# Editing a minibinder against a glutamine synthetase C-terminal domain-containing protein

The target is a bacterial glutamine synthetase C-terminal domain-containing protein.

Target sequence: MLSRFYPAKKLIIVPTAIKYQTALITNAQGLKDIFGKDFKSIAKEQLDLIKVISEHITAIKSKTKKMIEARKKANKIDDVEKKALAYCDKVKPFFDEIRYHCDKLEIMVDDELWPLSKYREMLFTR

Starting binder sequence: SLMEILEELDRIKDGLFEIVEKLIGKDEKKLKIAVSALESAMDMSEFVAKEKEKELEKEEKNQ

Structure prediction before any mutation:
């Protein structure tokens, strides 16, 4: 569906997800300041989202590094058929995995913080 | 824009992966050309991504 965005999409979605996460952290800190001992139960959704966002960002960064290493290894292969297999078996799957995590972040950000970003993109993409 | 170029390079890489996969074990001469094209597309993607990162950094400083 969004295969055209490998790995270009990560250049935009990761900073955007960090901005969203920062807003969640700020909100949770405010709830902690107001409710003290009860804040964890009150802010449970925000705390869960903060964790999930971090997990996706970590996966994107880790898998990008692994993809670069796999490409370097594939480039060293002299036999063209073995090099082709390395690209298809060892490099391409990282593109799919990175895309998966970027798509998850995009859904989370679109639903929670940036409902107007799609409208801004429509207005400014003439 | 640099993002449009990156998105198009992603599409080119997707197509080249398919071509390479289909040529394995068939036409070595064509496979060599397809693999070389894939390597070039990946190199160009890295170059353009670095240029986009520089562009984003300059925009941040001019804020």
């Amino acid at each position: 569906m969004l295969s055209r965005f490998y790995p270009a999409k990560k250049l935009i979605i990761v900073p955007t997800a960090i901005k969203y996460q920062t807003a969640l952290i700020t909100n949770a800190q405010g709830l902690k300041d107001i409710f003290g001992k009860d804040f964890k139960s009150i802010a449970k959704e925000q705390l869960d989202l903060i964790k999930v966002i971090s997990e996706h960002i970590t996966a994107i960064k880790s898998k990008t590094k692994k993809m670069i290493e796999a490409r370097k290894k594939a480039n060293k292969i002299d036999d063209v058929e073995k090099k082709a297999l390395a690209y298809c078996d060892k490099v391409k799957p990282f593109f799919d995995e990175i895309r998966y995590h970027c798509d998850k972040l995009e859904i989370m950000v679109d639903d929670e913080l940036w409902p107007l970003s799609k409208y801004r993109e429509m207005l400014f993409t003439r | 824009s640099l993002m449009e170029i990156l998105e198009e390079l992603d599409r080119i890489k997707d197509g080249l992966f398919e071509i390479v996969e289909k040529l394995i074990g068939k036409d070595e001469k064509k496979l060599k050309i397809a693999v070389s094209a894939l390597e070039s597309a990946m190199d160009m993607s890295e170059f353009v991504a670095k240029e986009k990162e520089k562009e984003l950094e300059k925009e941040e400083k001019n804020q």

All structures and binding effects here are computed rather than measured, so they may be mistaken.

## I24F

What does I24F do in the loop between the binder's two helices? The variant ranks far below the starting design, which is the reference until a variant outranks it. I24 nestles against target E81, A84 and L85, whereas the phenylalanine version cannot be placed reliably. Both side chains are hydrophobic, so the ring's size or shape is the likely problem.

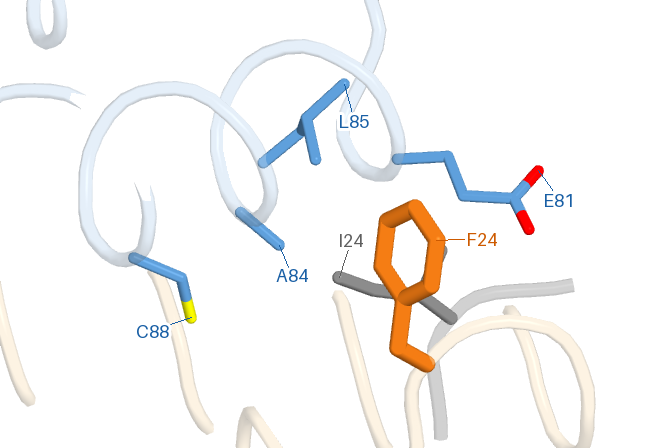
I24F, with the old side chain gray, the new one orange and target E81, A84, L85 and C88 blue. Here and below, any dashes link polar atoms that lie close in one sampled model; the text counts only contacts that most of the models share.

## L38A

How does L38A, in helix 2, fare? It is predicted to destabilize the complex severely. L38 rests against target Y87, and with alanine no dependable binding arrangement emerges. A lone methyl group probably cannot cover the aromatic ring as leucine does.

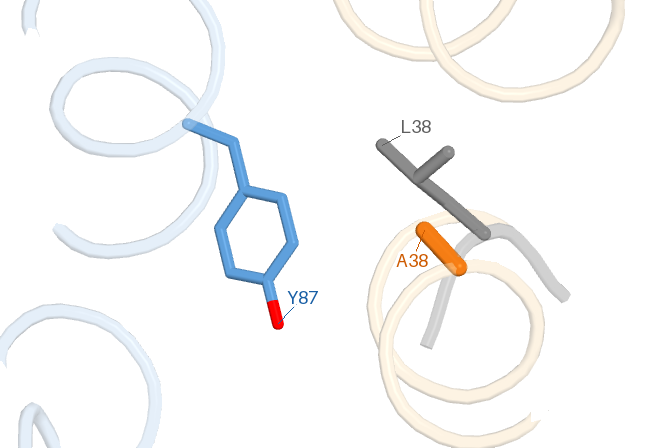
L38A beside target Y87.

## E28L

What follows from E28L, near the start of helix 2? The variant is expected to be a much weaker binder. E28 lies against target V80, which might seem a natural partner for leucine, yet the binder's placement becomes uncertain. That contact does not explain the loss.

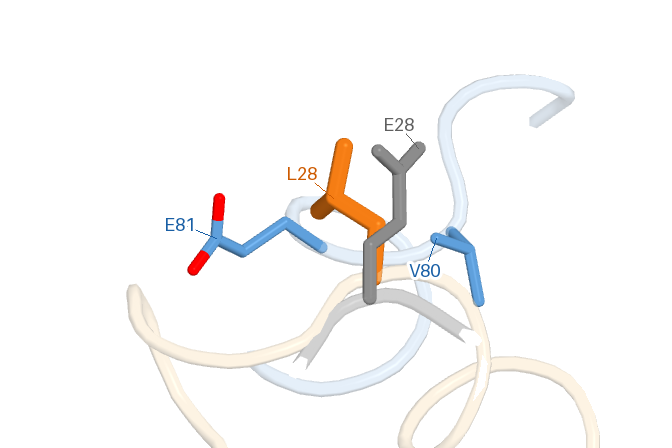
E28L overlaid on the reference pose, near target V80 and E81.

## E21R/K26G

What is the effect of E21R/K26G, in helix 1 and the loop? The pair is predicted to be neutral, so the reference stays. Binder E21 and K26 only graze target C88 and E81, respectively, and neither replacement holds a lasting contact. These positions may contribute little, although the binder also sits differently, which complicates the comparison.

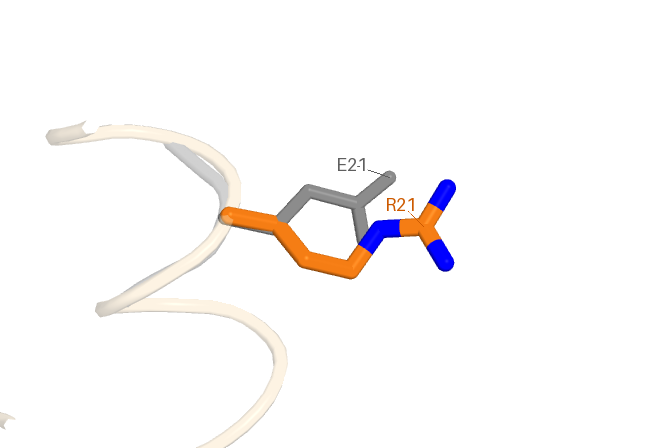
E21R with the reference overlaid on the new pose and no target residue near enough to draw.

## V20H/K26M

Where does V20H/K26M, also in helix 1 and the loop, rank? It falls far below the reference. Binder V20 sits against target A84 and K26 skims target E81, but the variant has no reliable placement. A larger, polar histidine may fit poorly against alanine, though the methionine's effect cannot be separated out.

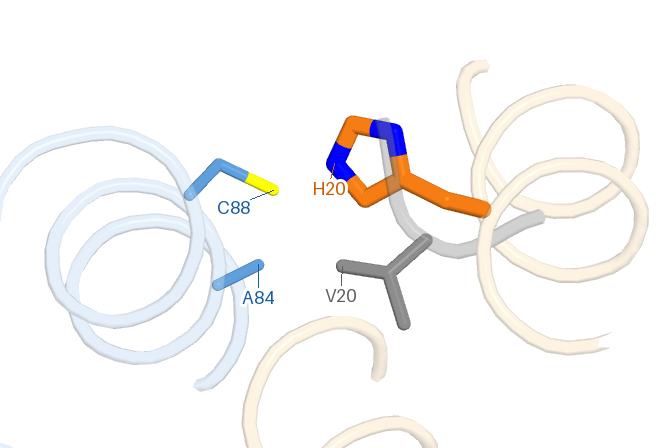
V20H overlaid on the reference pose, near target A84 and C88.

## L31M

How does the binder respond to L31M in helix 2? By the model, it becomes far less likely to bind. L31 fits among target V80, E81 and A84, while methionine leaves the complex poorly defined. Since both are hydrophobic, leucine's branched, less flexible shape seems to matter.

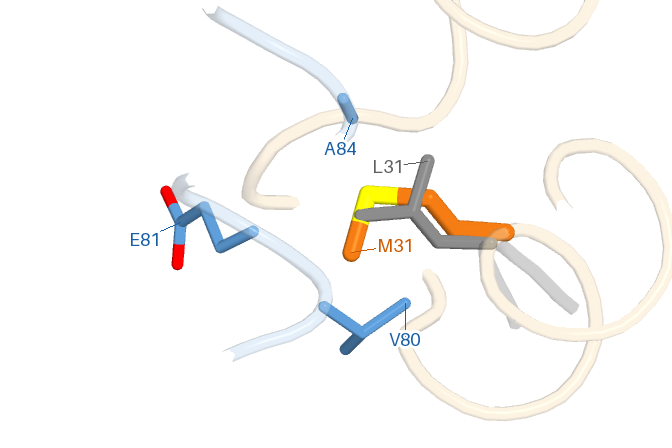
L31M with target V80, E81 and A84.

## I24W/E28I

What happens with I24W/E28I, in the loop and helix 2? The pair is predicted to be strongly deleterious. In the reference, I24 meets target E81, A84 and L85, and E28 meets target V80; the variant yields no trustworthy arrangement. This echoes the earlier aromatic edit at 24 and hydrophobic edit at 28, so either or both could be responsible.

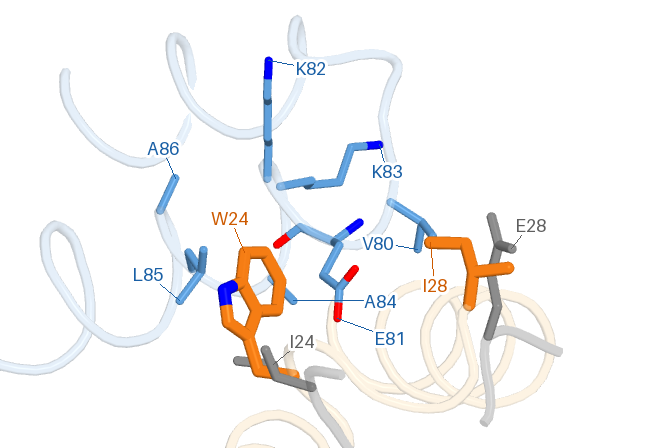
I24W/E28I overlaid on the reference pose, along target V80 to A86.

## D10P/G25A

What comes of D10P/G25A, in helix 1 and the loop? A much weaker binder is expected. D10 touches target Y6 and hydrogen-bonds to the backbone of target A8, while G25's backbone bonds to target E81. The variant cannot be positioned with confidence. Proline may disrupt the helix, and alanine may restrict a turn that glycine allows.

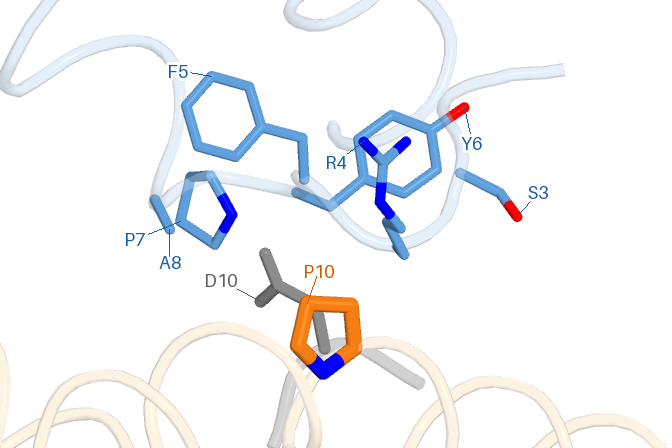
D10P overlaid on the reference pose, near target Y6, P7 and A8.

## E28K/E53K

How does E28K/E53K, which reverses two charges on helix 2, compare? It ranks higher and becomes the reference, so both edits carry forward. K28 keeps the contact with target V80, whereas K53 gives up the one E53 makes with target L11.

Neither position gains a partner, so these contacts do not explain the improvement. Lysine can lay its carbon chain against valine while keeping a charged tip, unlike leucine or isoleucine, and the shift in overall charge may also matter. Neither edit can be credited alone.

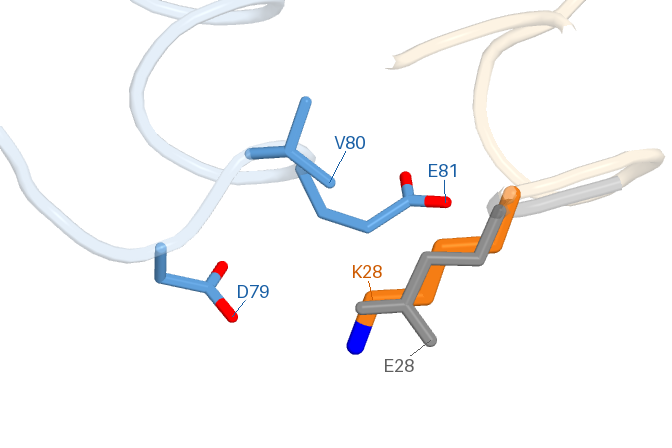
E28K with target D79, V80 and E81.

## F17L/E39R

What does F17L/E39R, with one edit in each helix, do? It is predicted to destabilize the complex greatly. L17 retains F17's partners, target Y87 and K92, but the binder shifts. E39 lies against target Y87 and forms a salt bridge with target K83; R39 instead touches target N75 and brings a positive charge close to K83. Repulsion is a plausible cause, though losing the aromatic ring may contribute.

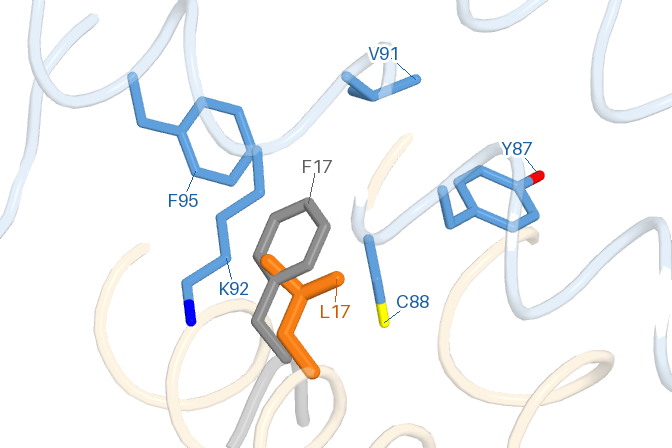
F17L among target Y87, C88, V91, K92 and F95.

## E7R/E21V

How does E7R/E21V, in helix 1, turn out? It ranks lower than the reference. R7 brushes target A8, as E7 does, and also skims target F124. V21 turns a glancing contact with target C88 into closer packing. The contacts offer no clear reason for the decline, and they show that added packing need not improve a design.

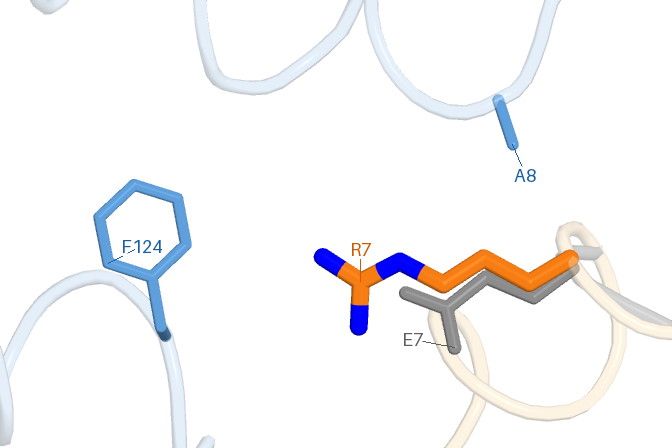
E7R near target A8 and F124, with the reference overlaid on the new pose.

## L56I

What is the result of L56I, late in helix 2? The ranking is essentially unchanged, and the edit is not kept. I56 engages target L11 more loosely than L56 does, while binder M42 and E46 gain contacts with target F5 and R4, respectively. These changes may offset one another.

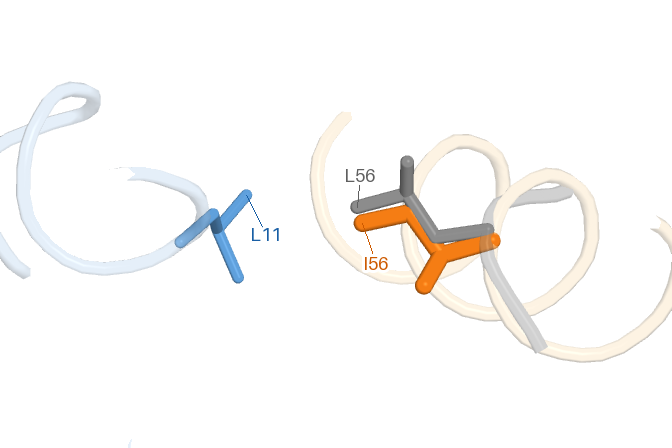
L56I near target L11, with the reference overlaid on the new pose.

## A49K

How does A49K in helix 2 affect the design? It is expected to make a weaker binder. A49 has no consistent partner, whereas K49 reaches target L11, and binder E7 picks up target F5. Placing a charged side chain beside a hydrophobic leucine may cost more than the new contacts return.

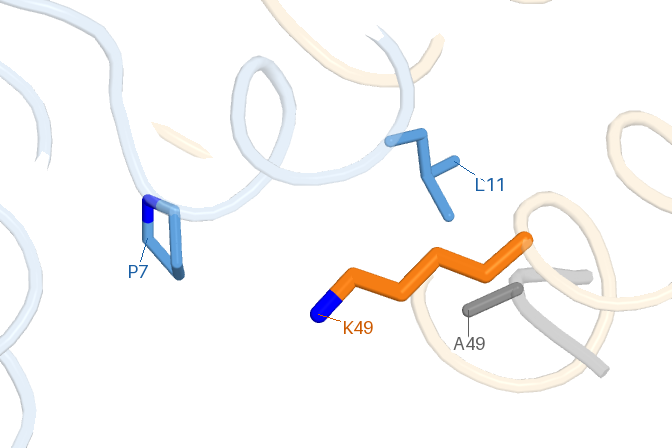
A49K with target P7 and L11.

## L6V/F17H

Where does L6V/F17H, in helix 1, leave the binder? The model makes it much less likely to bind. L6 has only a light contact with target L11, while F17 leans on target Y87 and K92; after the edits, the placement is unreliable. Polar histidine may replace phenylalanine poorly, and valine is less suited to helices than leucine, but neither effect is isolated.

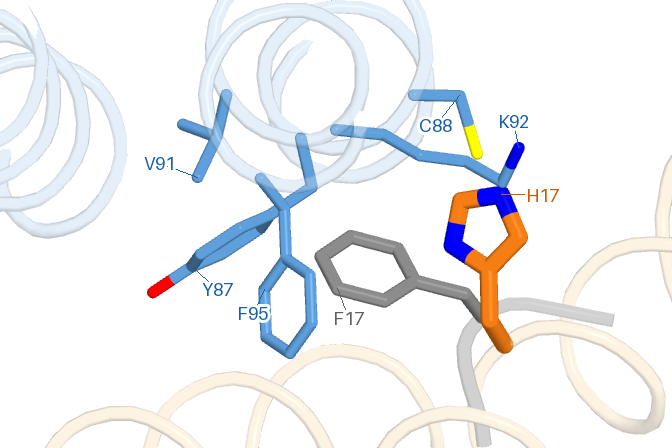
F17H overlaid on the reference pose, among target Y87, C88, V91, K92 and F95.

## K32W/E46Q

What does K32W/E46Q bring to helix 2? The variant ranks far lower. In the reference, K32 touches target V80 and E46 forms a salt bridge with target R71. The variant sits differently, with W32 against target I12 and Q46 against target R4. Losing the charge pair, adding a bulky ring, or both may undermine the original arrangement.

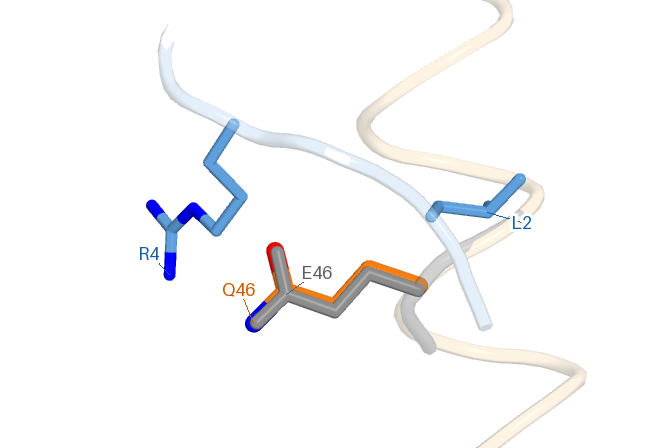
E46Q near target L2 and R4, with the reference overlaid on the new pose.

## E46D

And E46D, at the same helix 2 position? It is predicted to stabilize the complex, and it joins E28K/E53K in the new reference. D46 preserves the salt bridge with target R71, and binder E39 gains a hydrogen bond to target N75. Aspartate carries the same charge on a shorter side chain, which may let the helix settle more favorably against the target.

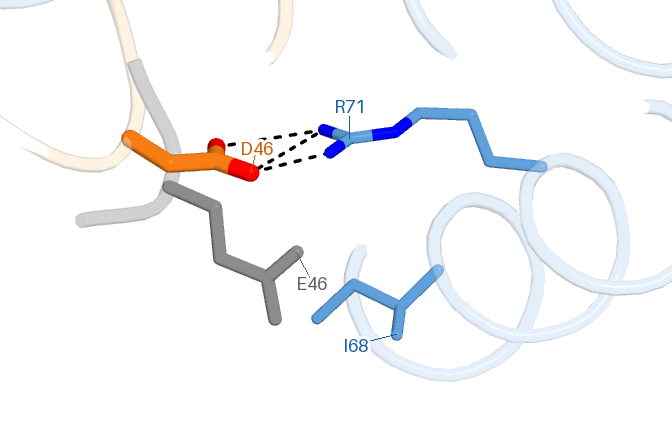
E46D with target I68 and R71.

## V20P

What effect does V20P have in helix 1? The prediction is strongly deleterious. V20 now rests against target A84 and C88, but proline gives no well-defined complex. Lacking a backbone amide hydrogen, proline probably distorts the helix where it meets the target.

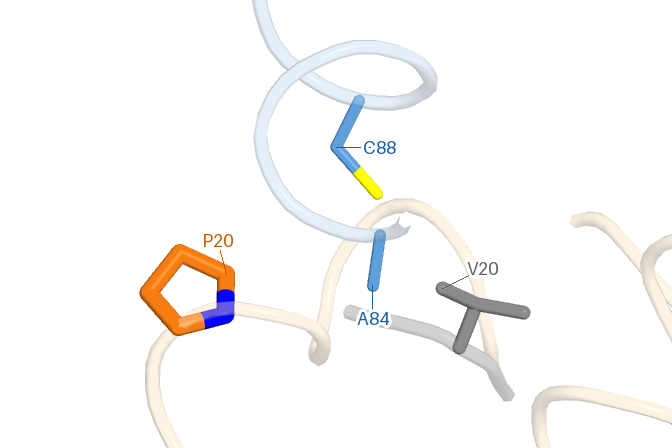
V20P overlaid on the reference pose, near target A84 and C88.

## A49K/E57K

How does A49K/E57K, in helix 2, rank? It comes out lower than the reference. K49 grazes target L11, as A49 now does, and also target P7; position 57 has no lasting contact before or after. Elsewhere, binder V35 loses target Y87, and E39 loses its hydrogen bonds to target N75 and Y87. These losses may explain the decline, which agrees with the result for A49K alone.

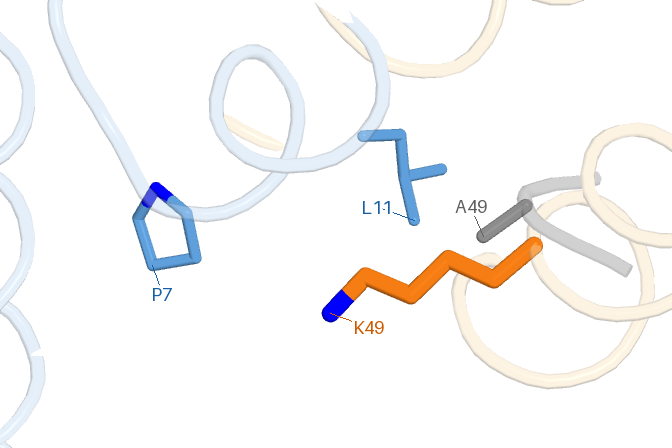
A49K beside target P7 and L11.

## V35W

What happens with V35W in helix 2? The variant is expected to bind far more weakly. W35 keeps valine's partners, target V80, K83, A84 and Y87, but the binder shifts. Its K13 loses target F95, and its V20 loses target A84 and C88. The large ring seems to act as a wedge that loosens helix 1.

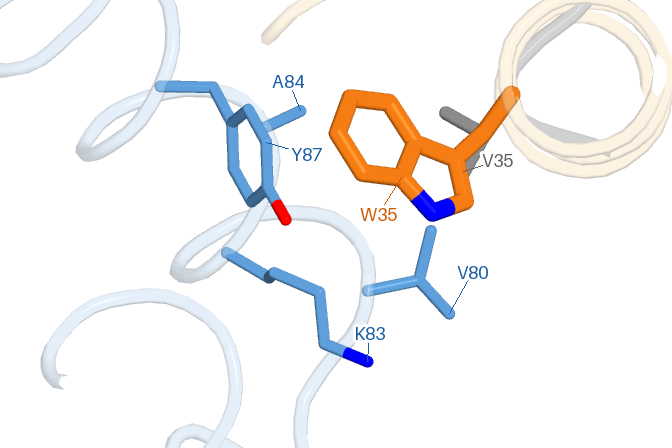
V35W among target V80, K83, A84 and Y87, with the reference overlaid on the new pose.

## E28K/E46D/E53K and what this target wants

The best design overall carries E28K/E46D/E53K. It ranks far higher than the start, and its interface is predicted with confidence.

Final binder sequence: SLMEILEELDRIKDGLFEIVEKLIGKDKKKLKIAVSALESAMDMSDFVAKEKKKELEKEEKNQ

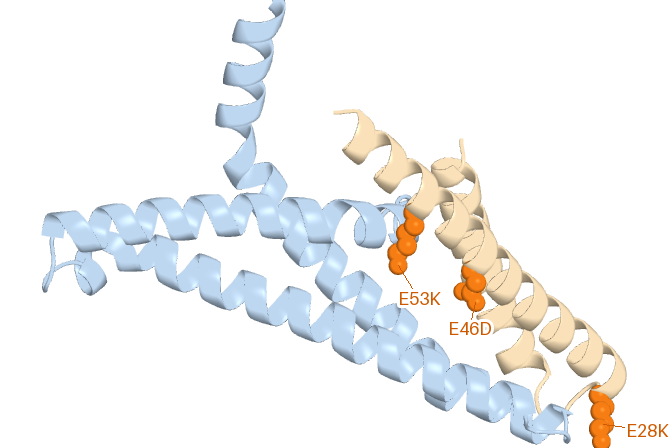
The final complex, with the target pale blue, the binder pale orange and the E28K/E46D/E53K side chains as orange spheres.

The predictions favor closely fitted, branched hydrophobic side chains against target V80, A84, L85, Y87 and C88. Binder V20, I24, L31, V35 and L38 supply them, and a single edit at each is predicted to be strongly deleterious. Beside them, binder F17 covers target Y87 and K92, D10 meets target Y6, and G25's backbone bonds to target E81, although these three are edited only in pairs.

The predictions also favor acidic side chains facing the target's positive charges: binder E39 at target K83, D43 and D46 at target R71, and D14 at target R99. At binder position 46, aspartate outranks glutamate, while support for D14 and D43 comes only from the modelled structure. Lysines at binder positions 28 and 53 are favored as a pair.

In the binder, the predictions argue against aromatic bulk at 24 or 35, methionine at 31, alanine at 38, leucine at 28, lysine at 49 and proline within helix 1. A positive charge facing target K83 is probably also best avoided.